Client: The target is an aminoglycoside phosphotransferase domain-containing protein from Actinosynnema sp. ALI-1.44, with this sequence: MVHNDFSPHNLLVDTSGTLTGILDFGDVVRTAVVFDLAIALSNLLRADAEDLWAAPLAWLRGYVRVRPVPDEELALLPLLCTARLVQRALIASWRAQRDPARAAYVLSHASRDWATAHAARTGLDTTADRILEVRR

The starting design is an 82-residue minibinder: SLEELVKFFFSVTGMDSEKNPELYEQAKEFFELLMGIKNYERLIEELKRDLFKAFGDYEDDPEFEEKVKEFMKKFKKELGIN

Co-folded model of the target and the binder:
């Protein structure tokens, strides 16, 4: 199991005894937050939506009212979401090739992730501008 | 070059792009997107770590970790980072 957002203690507080001497805690926490946001937004993106980003941005607007995110990190979210979807499609395709018994389930998601990633990539620059407006 | 990087990725992971051209486009797209965030090395590492962790959970090759290290050196060289 992969755990960037699954073990908050290993990204936010997991550096208990070792945190005091090893890591820049602020940078680790910030990286985990923006990556978790990209995962959440990627799950709300739908290639068949009239406005691909309407639902994700509505969700994000609510989030940033409670937990502010630096503009530089917000602007990365479209690219990170696209990369996450491509990554999931690639992993599923690799798993299907290595483990045919699980192929049907994982490939059904890969096809959707790939289509959604293509849709998201088309408007990366425009979406970054829209995301920064979420903080108004 | 990105083409050479993707071919090396396939040699490391054992994926066969000639049987499935979509795998090639998926890998190319992934690494192109990572190049777009090259100034954010920590985010690049998170995305690559998740990818190779997922592969490693099912990989039998005892030399897989070393192959991944070699790929990472080549990838950083293509990005112009250390």
């Amino acid at each position: 199991m992969v755990h960037n957002d699954f073990s908050p203690h290993n990204l936010l507080v997991d550096t208990s005894g070792t945190l005091t001497g090893i890591l820049d805690f602020g940078d680790v926490v910030r990286t985990a937050v923006v990556f978790d946001l990209a995962i959440a937004l990627s799950n709300l993106l739908r290639a068949d939506a009239e406005d691909l980003w309407a639902a994700p941005l509505a969700w994000l607007r609510g989030y940033v009212r409670v937990r502010p995110v630096p503009d530089e990190e917000l602007a990365l979210l479209p690219l990170l979401c696209t990369a996450r979807l491509v990554q999931r499609a690639l992993i599923a395709s690799w798993r299907a090739q290595r483990d045919p018994a699980r192929a049907a389930y994982v490939l059904s998601h890969a096809s959707r992730d790939w289509a959604t990633a293509h849709a998201a990539r088309t408007g990366l620059d425009t979406t970054a501008d829209r995301i920064l407006e979420v903080r108004r | 070059s990105l083409e050479e990087l993707v071919k090396f990725f396939f040699s490391v992971t054992g994926m066969d792009s000639e049987k499935n051209p979509e795998l090639y486009e998926q890998a190319k797209e992934f690494f192109e997107l990572l190049m777009g965030i090259k100034n954010y090395e920590r985010l690049i590492e998170e995305l690559k770590r998740d990818l190779f962790k997922a592969f490693g959970d099912y990989e039998d090759d005892p030399e897989f970790e070393e192959k991944v290290k070699e790929f990472m050196k080549k990838f950083k060289k293509e990005l112009g980072i250390n």

Where do they meet?

Consultant: On a helical face of the target. It offers hydrophobic side chains, including Phe35, Leu80, Val86, Leu90, Ile91, Trp94 and Trp114, alongside polar ones such as Asp27, Glu72, Gln87, Gln97, Arg98 and Arg121. The binder mainly uses its second and third helices. All structures and outcomes here are computed, not measured. Each step is compared with the best design so far, the reference, and substitutions are always in the binder.

Client: The first step is R42K. In helix 3, Arg42 touches the target's Thr31 and forms a salt bridge with Asp27. Does the variant bind worse?

Consultant: No, the predictions are comparable, so the reference stays. Lysine loses Thr31 but keeps the salt bridge, suggesting that either positive side chain serves.

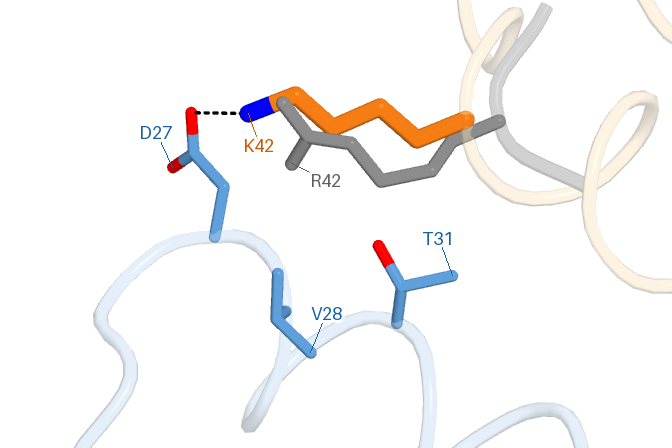
R42K near the target's Asp27, Val28 and Thr31, with the old side chain gray, the new one orange and target residues blue. Only one of the repeated predictions is pictured each time, with dashes for its possible hydrogen bonds; the text goes by what most predictions agree on, which may be fewer bonds.

Client: Loop residue Met15 packs against the target's Leu90 and Trp94, and Leu23 in helix 2 against Ser93. Would M15V/L23Y help or hurt?

Consultant: Hurt, by prediction, and the pair is dropped. No reliable binding pose emerges. Valine may lack reach, or tyrosine may be too bulky, but their effects cannot be separated.

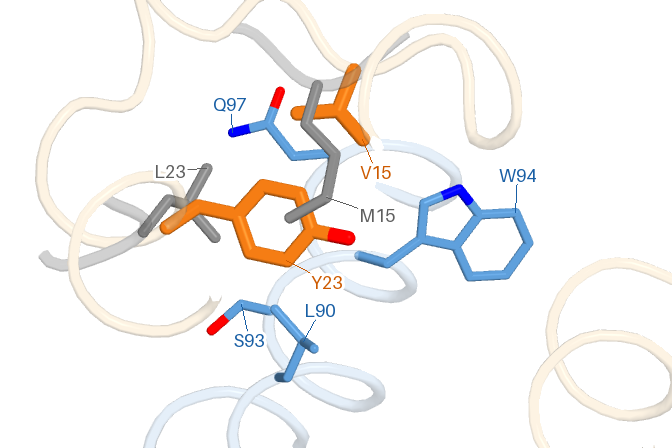
M15V/L23Y with the target's Leu90, Ser93, Trp94 and Gln97.

Client: Glu25 in helix 2 rests against the target's Trp114. Does E25P bind more tightly or more loosely?

Consultant: Neither; it is predicted to bind about as well and is not kept. Proline only grazes Trp114, so that contact seems dispensable. Proline often disrupts helices, but little cost shows here.

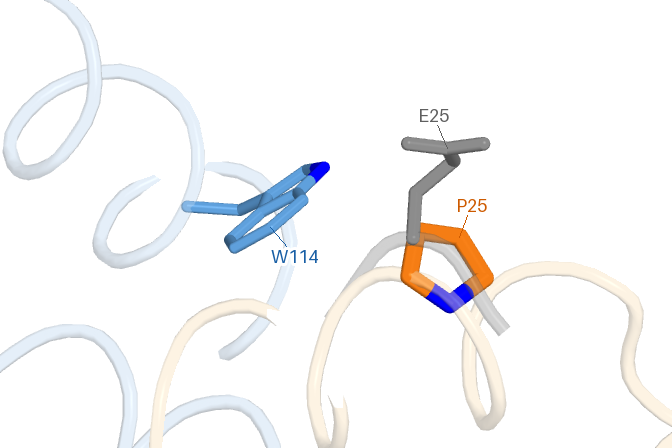
E25P beside the target's Trp114.

Client: Phe9 in helix 1 packs against the target's Leu90. Imagine changing only that, with F9Y. How would affinity compare?

Consultant: Predicted affinity is far lower, with no dependable pose, so Phe9 stays. Tyrosine adds just a hydroxyl, which may be hard to accommodate in hydrophobic packing without a hydrogen-bond partner.

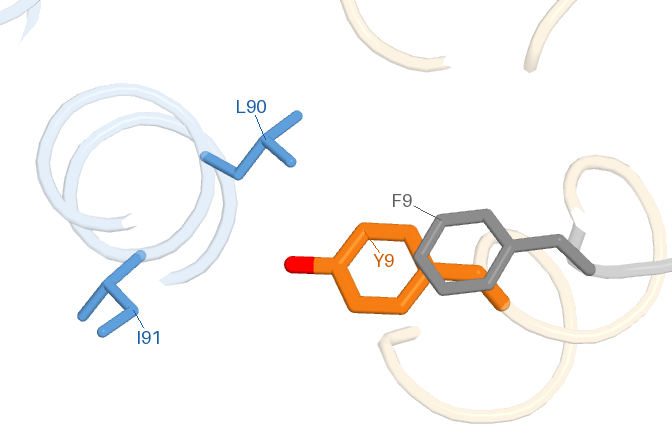
F9Y near the target's Leu90 and Ile91.

Client: Loop residue Glu59 forms a salt bridge with the target's Arg98. Is E59Q worse at binding?

Consultant: No, they are modelled as comparable, and Glu59 remains. Neutral glutamine gives up the bridge and only brushes Trp94. The charge pair probably adds little, as is common where water competes.

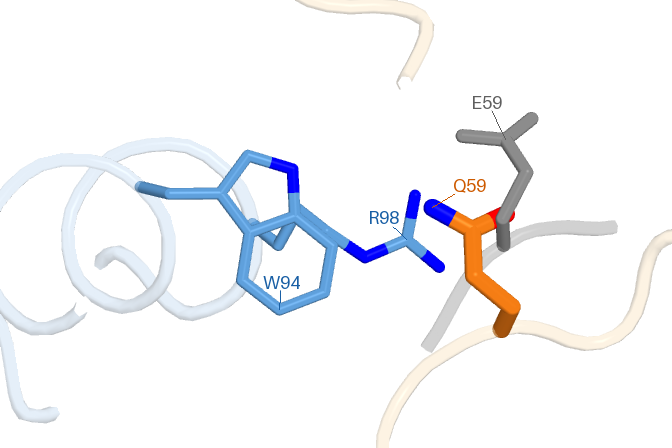
E59Q with the target's Trp94 and Arg98.

Client: Phe30 in helix 2 lies against the target's Gln87 and Leu90. Would F30I help or hurt?

Consultant: It is predicted to hurt badly and is discarded. The binder cannot be placed with confidence. Isoleucine is still hydrophobic, so the ring's size and flat shape probably matter.

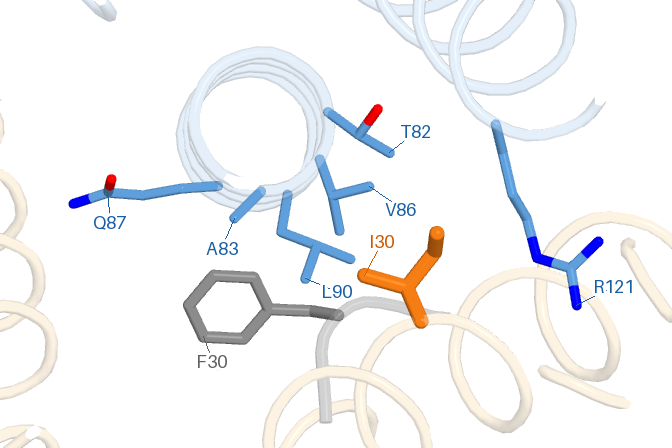
F30I among the target's Ala83, Val86, Gln87 and Leu90.

Client: Phe55 in helix 3 contacts the target's Ile91 and Trp94. Does F55M make binding tighter or looser?

Consultant: Tighter, in the prediction, and it becomes the reference. Methionine keeps Trp94 but loses Ile91. Elsewhere, the binder's Met15, Leu23 and Leu43 gain packing on Gln97, Leu90 and Val34, respectively, while backbone hydrogen bonds to Trp94 and Gln97 disappear. A flexible side chain may let the binder settle differently, though the contacts give no clear explanation.

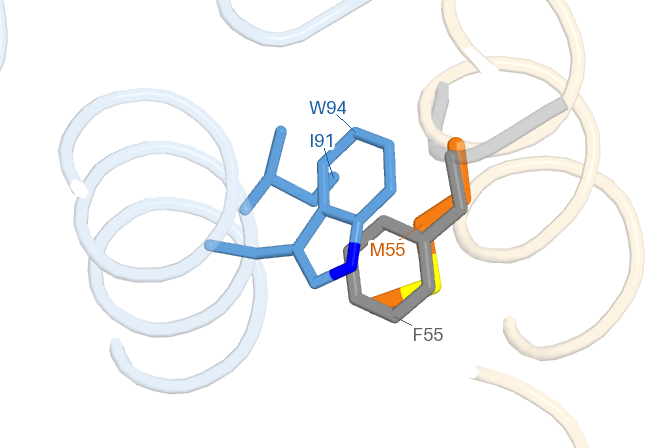
F55M beside the target's Ile91 and Trp94.

Client: Leu33 in helix 2 touches the target's Leu79, Thr82, Ala83, Val86 and Arg121. Suppose the only change is L33S. What happens to affinity?

Consultant: Computed affinity falls far below the reference, and Leu33 stays. No trustworthy pose remains. Small, polar serine presumably leaves this largely hydrophobic patch unfilled.

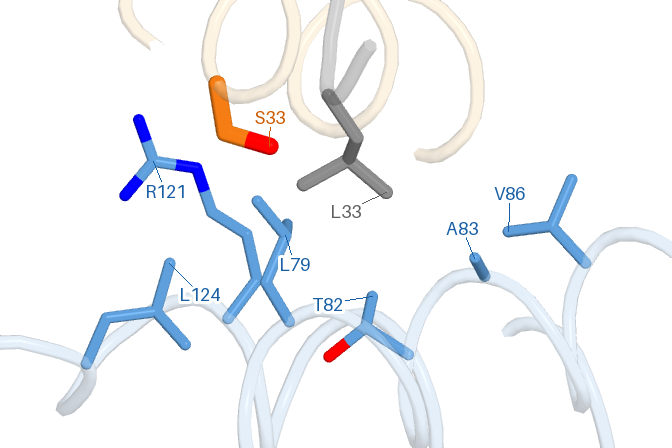
L33S amid the target's Leu79, Thr82, Ala83, Val86 and Arg121.

Client: Glu29, also in helix 2, packs against the target's Val86, Trp114 and Arg121, forming a salt bridge with the arginine. Is E29M worse?

Consultant: No, it is predicted to bind better and is carried forward. Methionine loses the bridge but keeps all three neighbours and reaches His118. The backbone hydrogen bonds to Trp94 and Gln97 also return. A long nonpolar chain likely suits Val86 and Trp114 better than a carboxylate does.

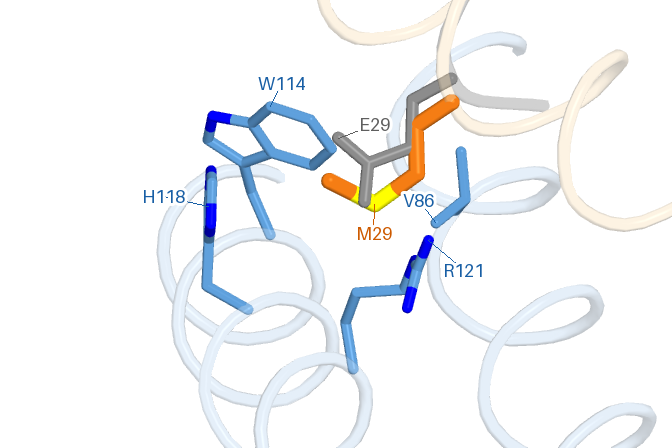
E29M with the target's Val86, Trp114, His118 and Arg121.

Client: The binder's Phe30 now touches the target's Val86 as well as Gln87 and Leu90. Would F30E help or hurt?

Consultant: Hurt, and severely, according to the prediction, so it is rejected. There is no convincing pose. Glutamate removes the ring and would put a charge against hydrophobic side chains, both plausible costs.

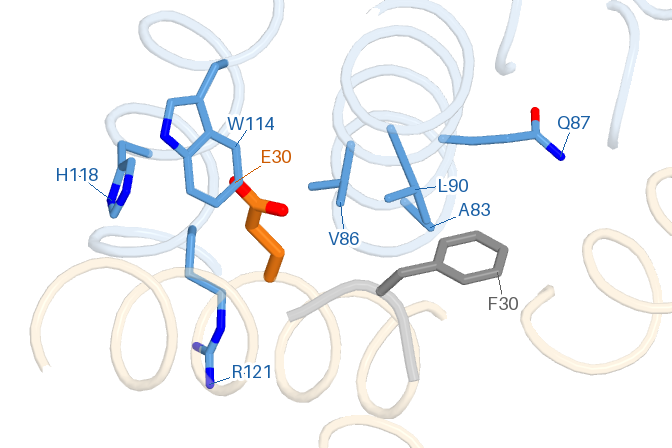
F30E laid onto the earlier design's pose, near the target's Val86, Gln87 and Leu90.

Client: Gln26 in helix 2 contacts the target's Ala89 and Trp114 and hydrogen-bonds to Ser93. Glu46 in helix 3 touches Thr31. Does Q26F/E46V bind more tightly or more loosely?

Consultant: Neither; predicted binding is similar, and the reference stands. Phe26 packs against Ala89, Leu90, Ser93 and Trp114 without the hydrogen bond, while Val46 adds Phe35. Extra packing may offset the lost bond, or the two substitutions may cancel.

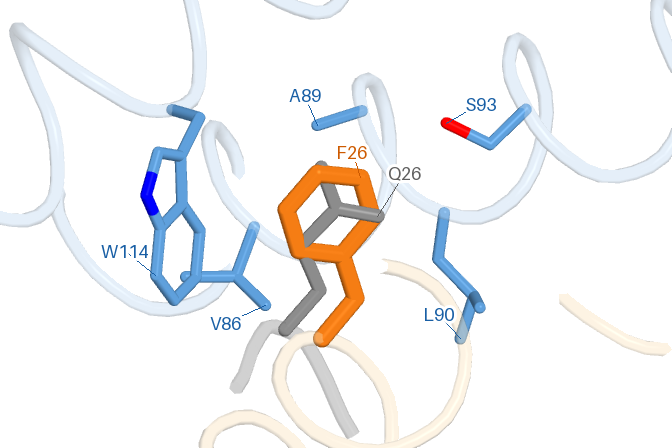
Q26F, one of the pair, with the target's Ala89, Leu90, Ser93 and Trp114.

Client: Leu47 in helix 3 packs against the target's Phe35, and there is a backbone hydrogen bond with Gln87. Picture the reference with just L47F. How does affinity compare?

Consultant: Predicted affinity is far higher, making this the new reference. Phenylalanine retains both interactions and adds Leu80, Ala83 and Arg84, while the binder's Ile37 also reaches Leu80. The larger ring seems to fill space that leucine leaves open.

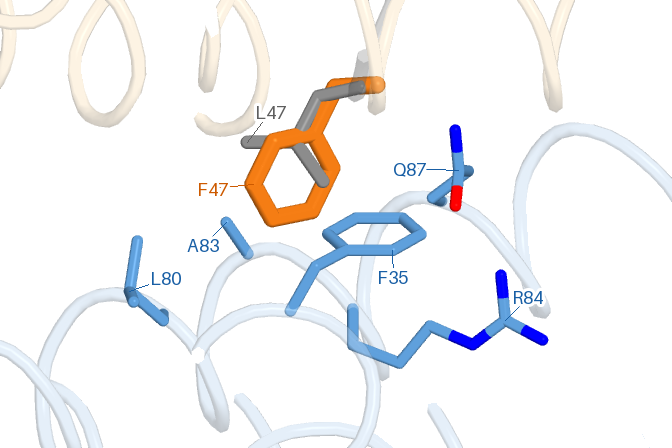
L47F among the target's Phe35, Leu80, Ala83, Arg84 and Gln87.

Client: The binder's Gln26 still touches the target's Ala89 and Trp114 and bonds to Ser93. Is Q26K worse at binding?

Consultant: No, they come out comparable in the prediction, and Gln26 stays. Lysine preserves those interactions and adds Leu90. The position appears to accept quite different side chains with enough reach.

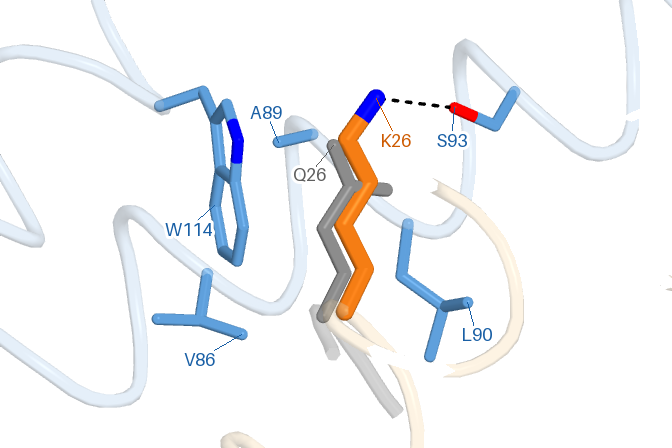
Q26K near the target's Ala89, Leu90, Ser93 and Trp114.

Client: The binder's Met29 lies against the target's Val86, Trp114 and Arg121, and Leu51 in helix 3 against Gln87 and Ile91. Would M29S/L51R help or hurt?

Consultant: The pair is expected to hurt greatly and is dropped. Its placement on the target is uncertain. Serine could forfeit methionine's packing, and arginine could force a charge against Ile91; either or both may be responsible.

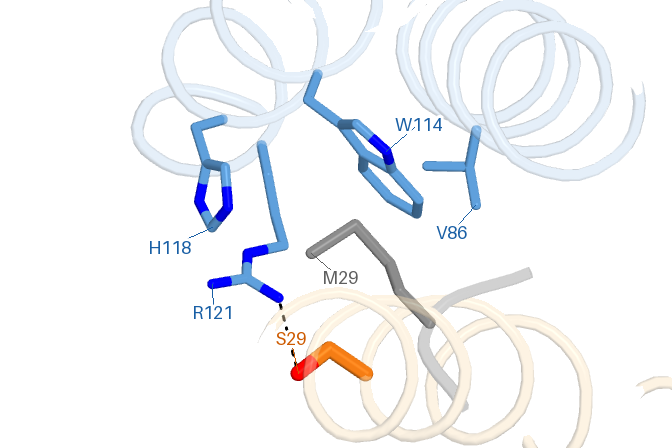
M29S, one of the pair, with the target's Val86, Trp114, His118 and Arg121.

Client: Glu22 in helix 2 makes only glancing contact with the target's Trp114. Is E22Q tighter or looser?

Consultant: Neither; modelled binding is about the same, so it is not adopted. Glutamine touches Trp114 just as lightly, and the charge seems unimportant.

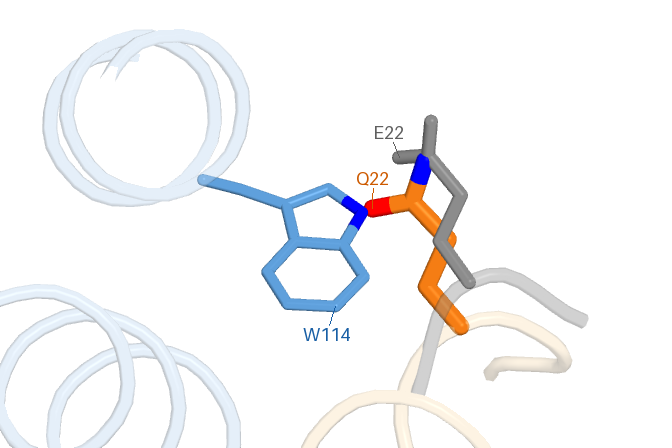
E22Q beside the target's Trp114.

Client: Thr13 in helix 1 has a backbone hydrogen bond with the target's Trp94, while loop residue Asn20 has no consistent target contact. Imagine T13I/N20Q. How would affinity compare?

Consultant: Predicted affinity is higher, and both substitutions enter the reference. Ile13 keeps the bond and adds packing on Trp94. Gln20 touches and hydrogen-bonds to Gln97, although the binder's Asp16 loses its backbone bond there. Added hydrophobic surface and longer reach are both plausible benefits, but neither is tested alone.

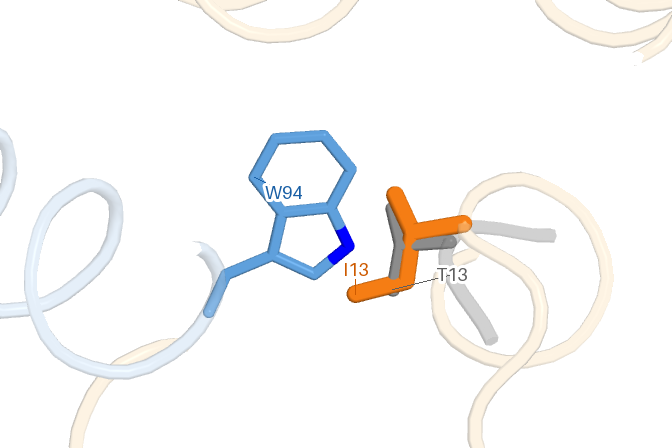
T13I, one of the pair, beside the target's Trp94.

Client: With the binder's Phe30 against the target's Val86, Gln87 and Leu90, is F30N worse at binding?

Consultant: Yes, it is predicted to be worse, and Phe30 stays. Asparagine retains only Leu90. Hydrophobic, charged and neutral polar replacements all fall short, which points to a need for the broad ring.

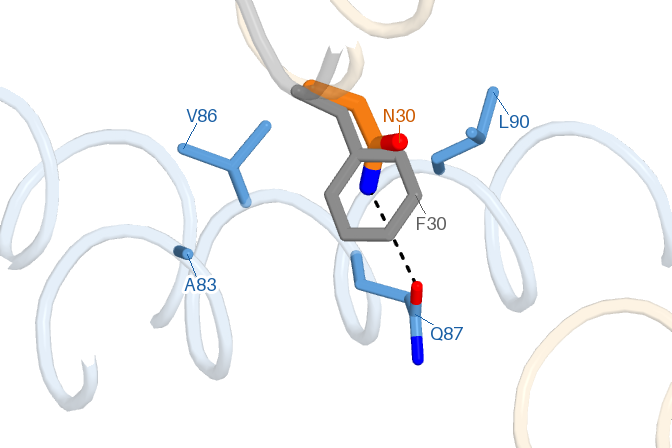
F30N with the target's Ala83, Val86, Gln87 and Leu90.

Client: Loop residue Tyr40 packs against the target's Glu72 and Leu76 and hydrogen-bonds to Glu72. Would Y40H help or hurt?

Consultant: Neither, really, by prediction, so the reference holds. Histidine keeps both packing contacts without the hydrogen bond, suggesting that a smaller ring suffices.

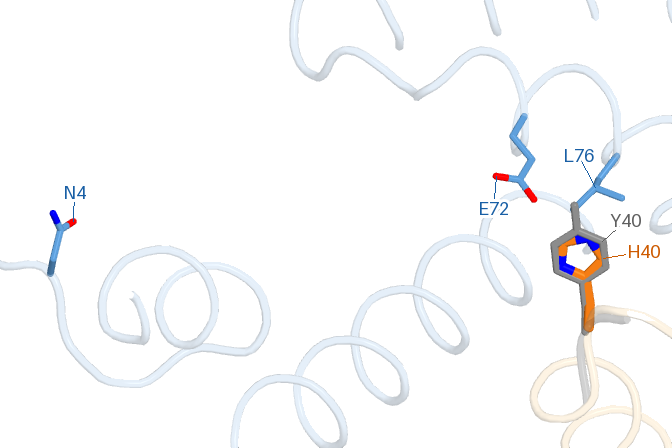
Y40H near the target's Asn4, Glu72 and Leu76.

Client: In helix 3, Asp50 touches the target's Phe35 and forms a salt bridge with Arg84, while Ala54 rests on Ile91. Does D50N/A54E bind more tightly or more loosely?

Consultant: More loosely, as modelled, and the pair is not kept. Asn50 keeps Phe35 but trades the bridge for hydrogen bonds to Arg84 and Gln87. Glu54 still touches Ile91. Farther away, the binder's Tyr40 loses Glu72. The cost could be the lost bridge, a charge beside Ile91, or both.

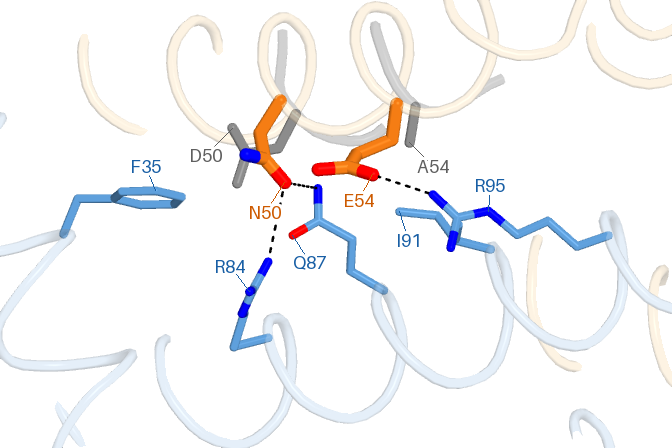
D50N/A54E with the target's Phe35, Arg84, Gln87, Ile91 and Arg95.

Client: Which design comes out best overall?

Consultant: The one carrying T13I/N20Q/E29M/L47F/F55M. It is predicted to bind far better than the start, with a confidently modelled interface: SLEELVKFFFSVIGMDSEKQPELYEQAKMFFELLMGIKNYERLIEEFKRDLFKAMGDYEDDPEFEEKVKEFMKKFKKELGIN

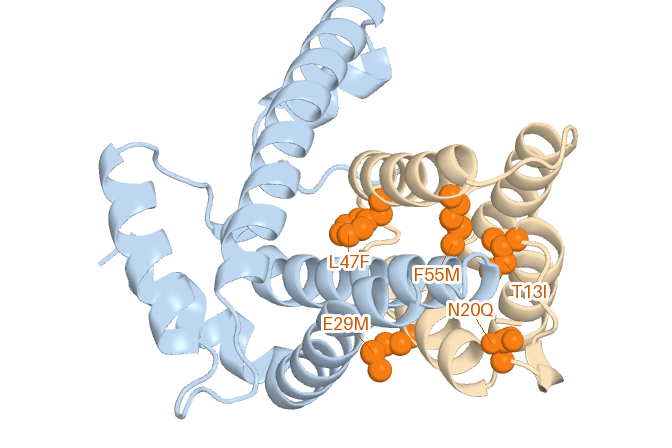
The whole final complex, with the target pale blue, the binder pale orange and side chains that differ from the start as orange spheres.

Client: What does this target want from a binder?

Consultant: The predictions chiefly favor well-fitted hydrophobic packing. They favor phenylalanine at binder position 47, between the target's Phe35, Leu80, Ala83 and Arg84, and at positions 9 and 30, against Leu90. Leu33 suits the patch around Thr82 and Ala83, and flexible methionines suit position 29, against Val86 and Trp114, and position 55, against Trp94. Ile13 and Gln20 are favored as a pair, meeting Trp94 and Gln97.

Binder positions 22, 25, 26, 40, 42 and 59 tolerate the substitutions tried, and the salt bridges from Glu29 and Glu59 appear expendable. The predictions argue against adding a hydroxyl at position 9, losing the ring at 30 or shrinking 33 to serine. They also disfavor M15V/L23Y, M29S/L51R and D50N/A54E as pairs, the last two of which bring a charge to a position facing the target's Ile91.